Designing a nanobody against the anti-sigma F factor antagonist

The target was the anti-sigma F factor antagonist from Bacillota: MLLETEKVDNSLIVKIKGELDLLTAETFRNLVERAITAEKAQHLILDLEHVDFIDSSGLGVILGRYRRIREQGGNMAIVGVKPHVKRVLELAGILGIVKVYHQTEQALQEVN

The starting binder was this nanobody, numbered sequentially along its chain: QVQLQESGGGLEQPGGSLRLSCATSGVGYTFRIVGWYRQAPGKQRELVATFIGGDDTVYADFVEGRFTISRDNAKNTVYLQMNGLRPEDTAVYYCHAYAAPRGSREAGDYWGQGTQVTVSS

Predicted structure:
Amino acid sequence: MLLETEKVDNSLIVKIKGELDLLTAETFRNLVERAITAEKAQHLILDLEHVDFIDSSGLGVILGRYRRIREQGGNMAIVGVKPHVKRVLELAGILGIVKVYHQTEQALQEVN
Amino acid sequence: QVQLQESGGGLEQPGGSLRLSCATSGVGYTFRIVGWYRQAPGKQRELVATFIGGDDTVYADFVEGRFTISRDNAKNTVYLQMNGLRPEDTAVYYCHAYAAPRGSREAGDYWGQGTQVTVSS
């Protein structure tokens, strides 16, 4: 699993390559938390364009990041999700609390 | 083979309560998501509440704190406690699982037969 981060204004963009599962979920959580803290980001955008698989551990850490961001008064969005991953997020109810956008620029506008 | 069987539906007055039960079975399967959906006549099936790992839960906005999902792993049963029922809660309630054979990444959707909940106006 590879992470790339970029801060734009008050938003942290996290691009994930690989899988969000039992093996990677804790590493994902720790890296994102470090980046939020180091960059003093208010909002979080997850770019899932290169994510092929999410299990229940991955779903749990996505929900945990949402709750963490909401606790500080921020907003969270998802971009670039593949159809089968979007289906899993829908079944988990995550799409009812986190919006999905096609483009990062759109998500940046919507979280502010 | 995953099987889900709902029970506990019925007719209630506004403000009333019902507890739905879903008996689950799936020897050799890992349940990634398990929860409740509902479908009113002529409407799309919509999420009510679900488990998405460990004890993490997600509720639809319309629940507004009135429903609680829970489970008893010893009985392989998932529950939906429904309080403060309203006429708009009238629907068939379905148990749902997103589950895969152990060791497989390929999961499927499994649905129960549904149980009718009717709240009079």

Nothing was measured in a lab: every structure was computed, and every effect was judged from the predicted interface.

1. The first design was R32V/D56E. In the starting binder, R32 of CDR1 lay against the target's F53, while D56 of CDR2 touched target L63 and formed a salt bridge with target R67. With R32V/D56E in place, the binder was predicted to fall far short of the start, which remained the current lead. No reliable binding arrangement emerged, so there were no new contacts to explain the drop.

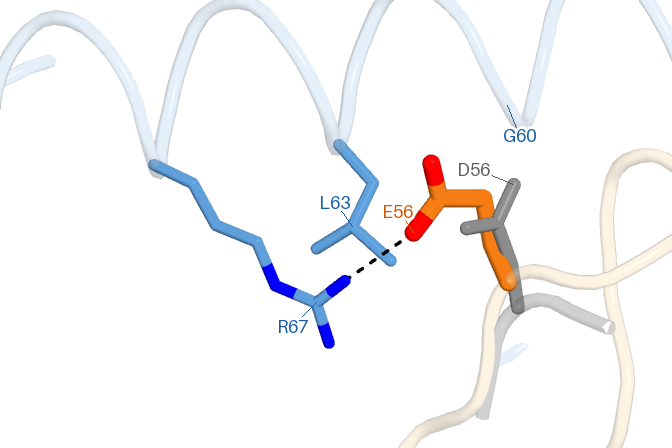
Binder mutation D56E near target G60, L63 and R67, with the old side chain gray, the new one orange and target residues blue. Here and below, any dashes link polar atoms that lie close in one sampled model; only those that persist from model to model count as bonds in the text.

2. Next came I52V/D56E. The binder's I52, in CDR2, touched target L59, L63 and A92, and D56 paired with target R67. With these mutations, the prediction was that the binder might well bind much as before, and the current lead stayed. E56 preserved the aspartate's contacts, while the shorter V52 reached only A92. Since D56E was tolerated here, R32V became the likelier cause of the first result.

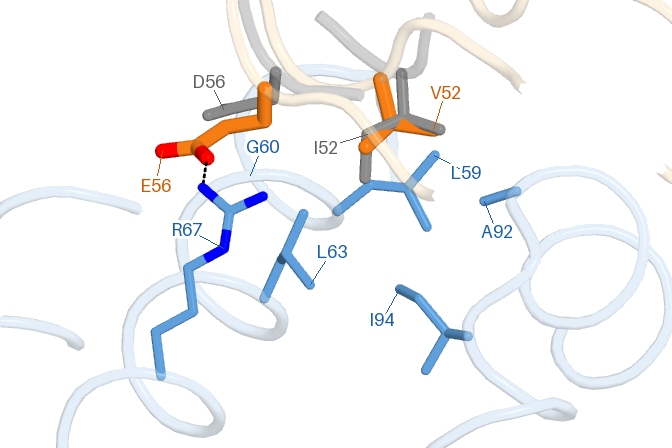
I52V/D56E beside target L59, L63, R67 and A92.

3. I52Q/R105L changed the same hydrophobic isoleucine along with R105 in CDR3, which formed a salt bridge with target E19 and leaned on target F53. Predicted binding after I52Q/R105L was, tentatively, much reduced. The binder could not be placed with confidence. A polar amide among leucines and the loss of a charge pair were both plausible costs.

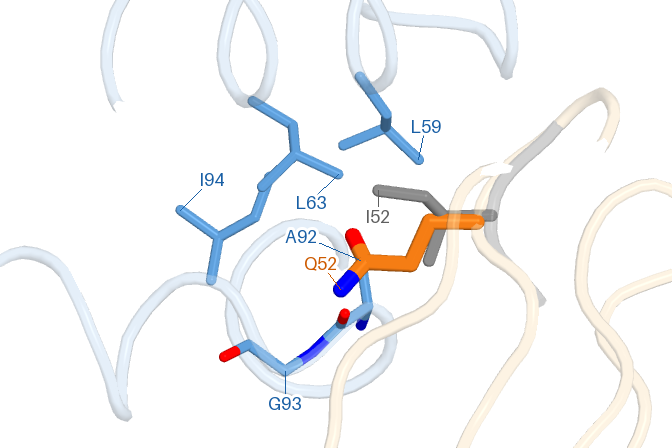
I52Q laid onto the earlier design's pose, near target L59, L63 and A92.

4. D56L/R105W put hydrophobic side chains where the binder had paired with the target's R67 and E19, respectively. With both in place, the binder was predicted to underperform the current lead by a wide margin. Its position on the target was uncertain. Neither replacement could form a salt bridge, and tryptophan may also have been too bulky.

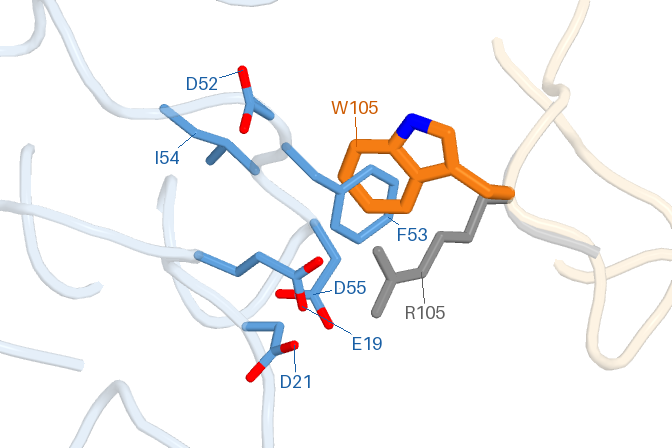
R105W overlaid on the earlier design's pose, near target E19, D21, F53 and D55.

5. I33Y/D109I altered I33 in CDR1, nestled against target L59, L91 and A92, and D109 in CDR3, salt-bridged to target R87. With this pair, the modelling suggested, the binder might well bind far less avidly. No convincing complex formed. Tyrosine may have crowded a snug hydrophobic site, or the missing negative charge may have mattered.

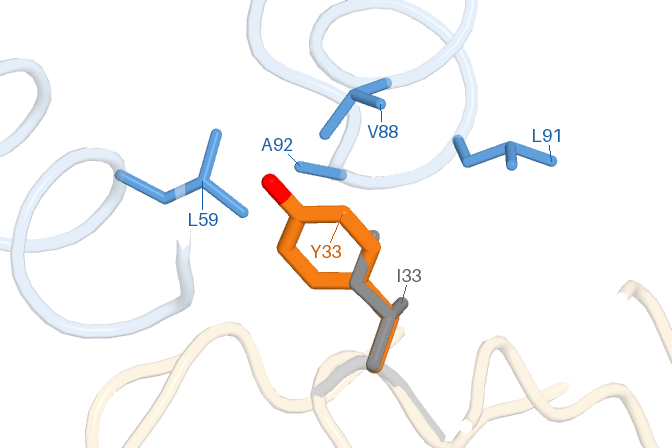
I33Y laid onto the earlier design's pose, among target L59, V88, L91 and A92.

6. R32N/V58Q replaced the arginine resting on target F53 and a CDR2 valine touching target L63 and G93. Computed binding after R32N/V58Q appeared sharply reduced. There was no dependable structure to interpret, though glutamine could have been a poor match for the valine's nonpolar surroundings, and asparagine may have added its own cost.

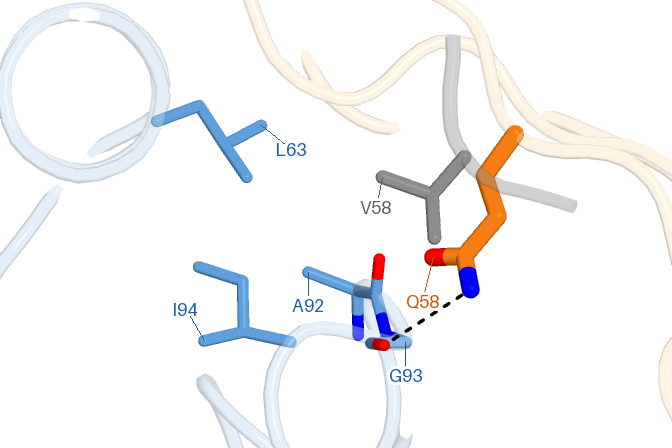
V58Q beside target L63, A92, G93 and I94.

7. R32K/T50I kept a positive charge near target F53 and changed the binder's T50, which sat against target A92. With R32K/T50I in place, the binder was predicted to trail the current lead badly. It found no well-defined position. Lysine lacks arginine's flat guanidinium group and isoleucine lacks threonine's hydroxyl, and either difference might have counted.

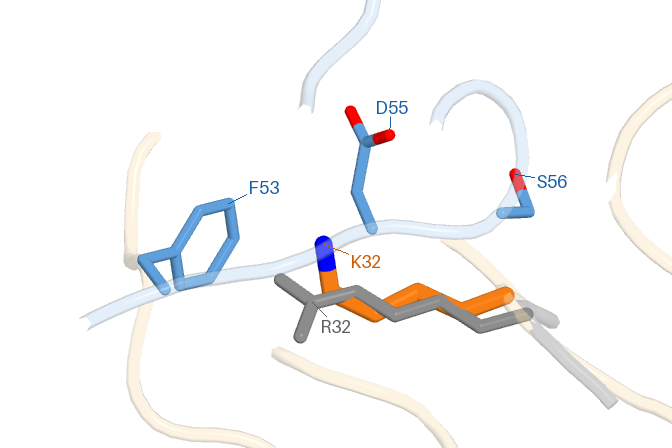
R32K near target F53, D55 and S56.

8. D56A/H96F changed the aspartate that met target L63 and R67, and a CDR3 histidine lying against target L91. With D56A/H96F, the binder might well bind more avidly, according to the prediction, and it became the current lead. A56 gave up the salt bridge and only grazed L63, while F96 stayed against L91. The binder's T50 traded its packing against target A92 for a hydrogen bond to that residue's backbone. Phenylalanine plausibly suited leucine better than the more polar histidine had, although neither mutation was tested alone.

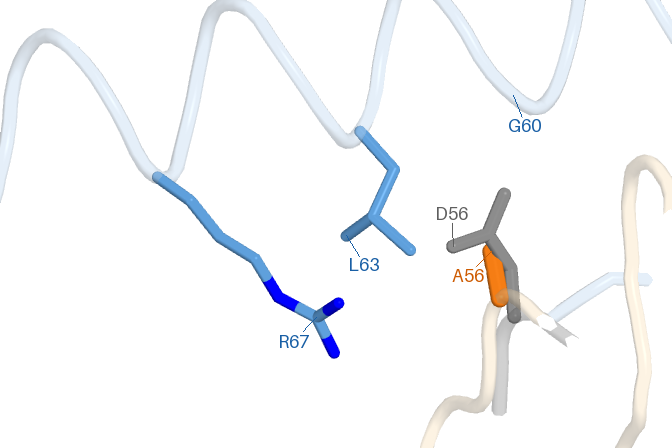
D56A near target G60, L63 and R67.

9. G53A/A56G was built on that new lead. The binder's G53 shared a backbone-to-backbone hydrogen bond with target S56, and its A56 brushed target L63. Predicted binding after G53A/A56G seemed essentially unchanged, and neither mutation was kept. A53 rested against S56, G56 still skimmed L63, and binder T50 regained its packing with target A92. These shifts may have been minor or may have cancelled out.

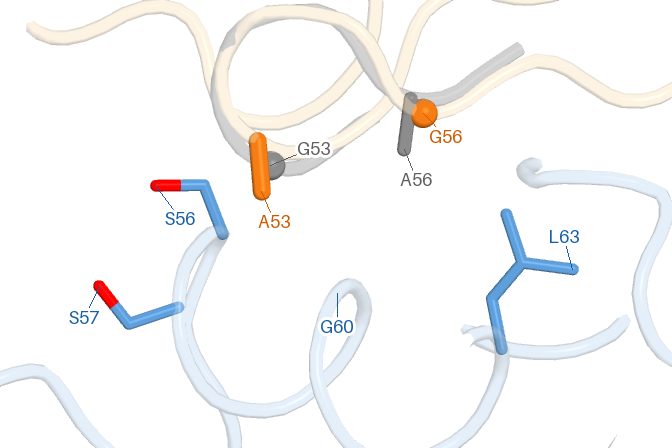
G53A/A56G beside target S56, S57, G60 and L63.

10. R32K/Y98E revisited the arginine on target F53 and changed Y98 in CDR3, which lay over target V88 and L91. With these in place, the binder was expected to do far worse than the current lead. The modelled complex was too uncertain to read. Swapping an aromatic ring for a charge beside hydrophobic residues was a likely penalty, but R32K had now appeared in two large declines and could not be cleared.

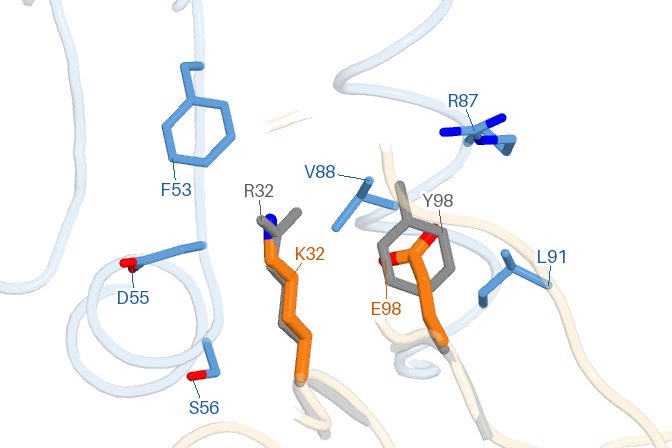
R32K/Y98E with target F53, S56, R87, V88 and L91.

11. R32Q/G53A again changed the arginine on target F53, together with the glycine hydrogen-bonded to target S56. With R32Q/G53A, the prediction was that the binder might well hold the target more tightly, and this became the current lead. Q32 left F53 for target D55 and S56, hydrogen-bonding to both the backbone and side chain of the serine, and A53 also settled against S56. Glutamine may have offered a combination of reach and neutral polarity that valine, asparagine and lysine lacked. Design 9 hinted that G53A was not enough, without isolating it.

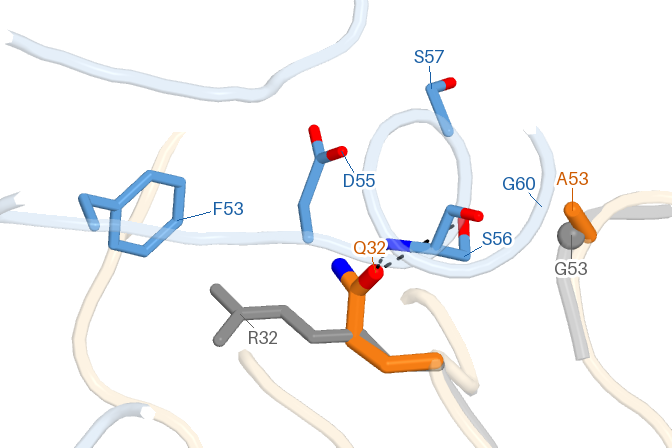
R32Q/G53A near target F53, D55, S56 and S57.

12. I52F/T57E followed, both in CDR2. The binder's I52 touched target L59, L63 and A92, and T57 hydrogen-bonded through its backbone to target R67. Predicted binding after I52F/T57E was, tentatively, improved, making this the current lead. F52 kept the isoleucine's partners and added target G60 and I94, while E57 retained the backbone bond. The binder's Q32 and A53 each gained a hydrogen bond from their backbone to target S56. Fuller coverage of the hydrophobic patch was a likely reason, though a negative charge near R67 might also have helped.

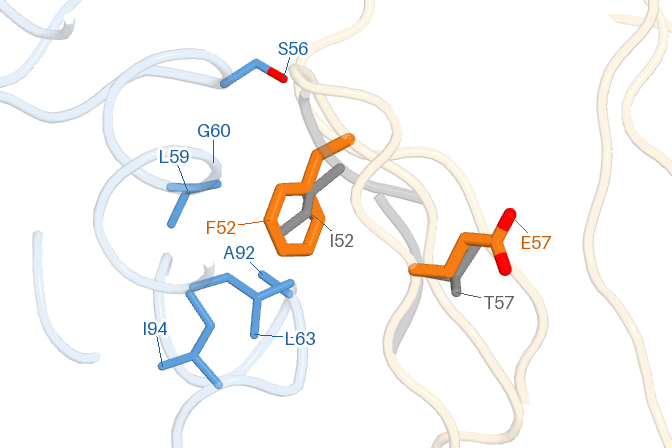
I52F/T57E with target L59, G60, L63, A92 and I94.

13. I33L/F52M exchanged one hydrophobic residue for another at both sites. The binder's I33 met target L59, L91 and A92, and F52 spanned target L59, G60, L63, A92 and I94. With I33L/F52M in place, the binder was predicted to fall far below the current lead. L33 kept the same partners, but M52 retained only L59 and G60. That suggested a flexible chain could not stand in for the broad ring, although leucine's different branching could have contributed.

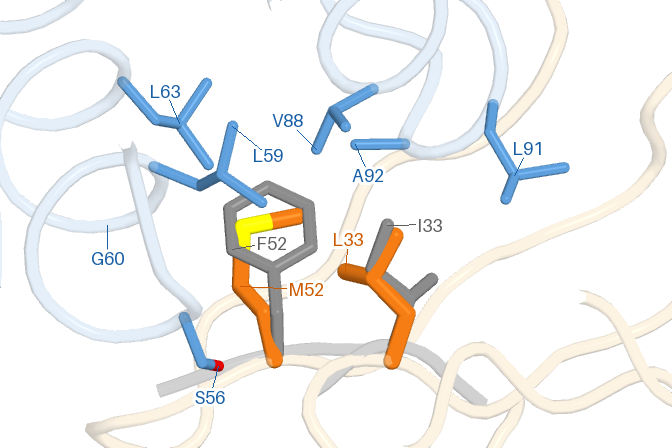
I33L/F52M among target L59, G60, L63, L91 and A92.

14. F52Y/R105Q added a hydroxyl to the ring on that hydrophobic patch and replaced the arginine engaging target E19 and F53. With F52Y/R105Q, the modelled binder might well bind much less avidly. Y52 hydrogen-bonded to the backbone of target A92 but lost target I94. Q105 still touched F53, with a neutral hydrogen bond to E19 in place of the salt bridge. Burying a hydroxyl, losing the charge pair, or both could have been responsible.

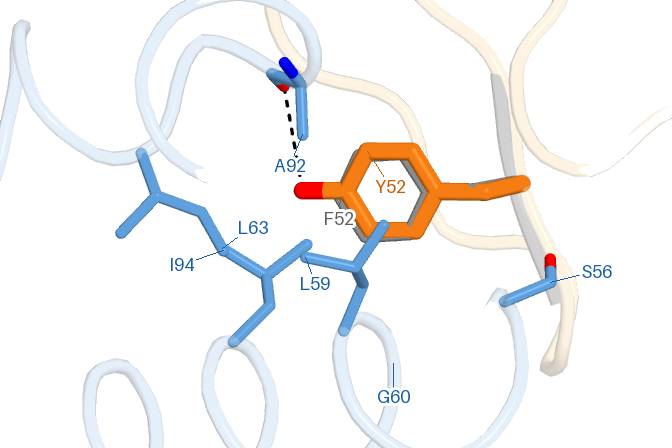
F52Y beside target L59, G60, L63, A92 and I94.

15. I33V/Y98S shortened two binder side chains, I33 against target L59, L91 and A92, and Y98 against target V88 and L91. Computed binding after I33V/Y98S looked greatly reduced. V33 reached only A92, S98 scarcely met V88, and binder Q32 lost its packing against target S56. Both mutated positions had let go of L91, probably leaving the hydrophobic surface poorly covered.

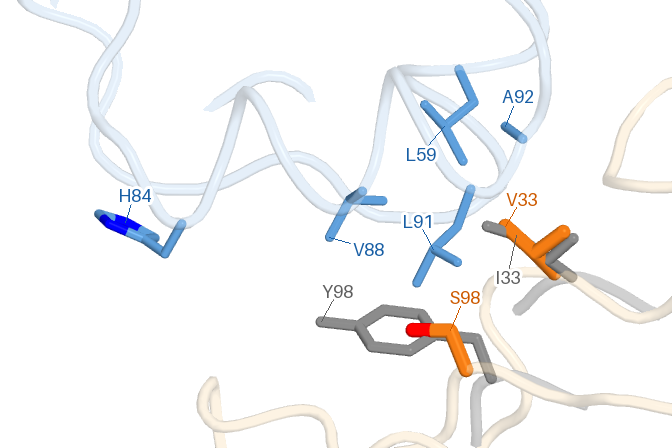
I33V/Y98S near target L59, V88, L91 and A92.

16. E57D/R105V changed the glutamate whose backbone bonded to target R67 and the arginine on target E19 and F53. With E57D/R105V in place, the binder was predicted to underperform the current lead severely. D57 kept the backbone bond, but V105 touched target D52 instead of E19 and F53. CDR1 also rearranged: binder T30 and Q32 met F53, and Q32 exchanged its hold on target S56 for a hydrogen bond to the backbone of target I54. The arginine may therefore have helped keep the interface in register.

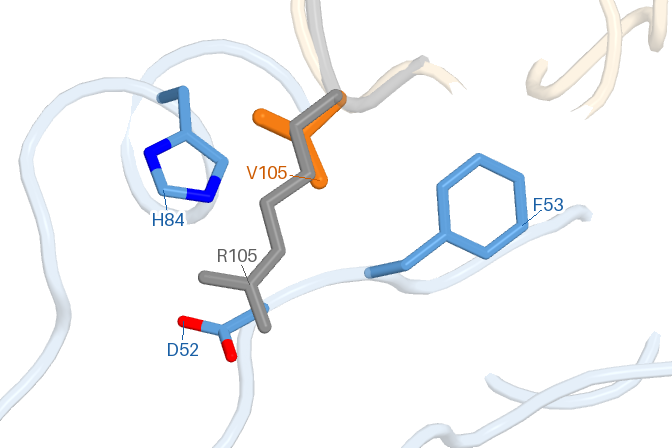
R105V with the old binder laid onto the new pose, near target D52, F53 and H84.

17. Q32V/D109H replaced the glutamine engaging target D55 and S56 and the aspartate paired with target R87. With Q32V/D109H, the prediction was that the binder might well bind less avidly, so the current lead stayed. V32 kept the packing and its own backbone's hydrogen bond, but its side chain could not bond to the backbone of S56. H109 lay against target L91, without the salt bridge. Either lost polar interaction could have explained the decline.

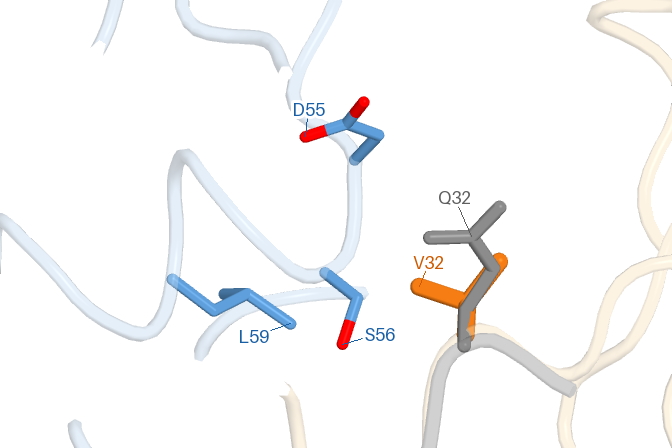
Q32V beside target D55, S56 and L59.

The best overall was design 12, carrying R32Q/I52F/G53A/D56A/T57E/H96F. Its interface was confidently modelled, and it was predicted to be far better than the start. Its sequence was: QVQLQESGGGLEQPGGSLRLSCATSGVGYTFQIVGWYRQAPGKQRELVATFFAGDAEVYADFVEGRFTISRDNAKNTVYLQMNGLRPEDTAVYYCFAYAAPRGSREAGDYWGQGTQVTVSS

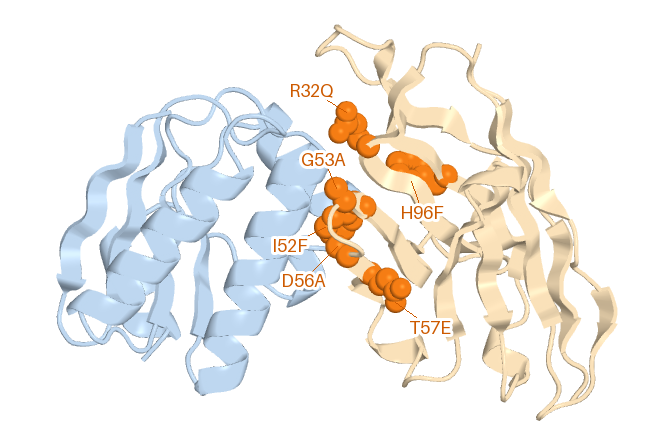
The whole final complex, with the target pale blue, the binder pale orange and the side chains that differ from the start as orange spheres.

The predictions favored a binder that covered the hydrophobic face of the target's helices, around L59, L63, V88, L91, A92 and I94. On the binder, that meant phenylalanine at 52, isoleucine at 33, valine at 58, and aromatic rings at 96 and 98. Because mutations came in pairs, these individual preferences remained inferences.

Around that core, the predictions favored specific polar partners: glutamine at 32 and a small residue at 53 against target S56, arginine at 105 for target E19 and F53, and aspartate at 109 for target R87. The binder's Y37 and T50 hydrogen-bonded to the target backbone at L91 and A92, respectively, and position 57 held target R67 through its own backbone. The salt bridge from binder position 56 appeared dispensable. The changes to avoid, on these predictions, were shrinking the core side chains or making them polar, putting a large ring at 33, and removing the charges at 105 and 109.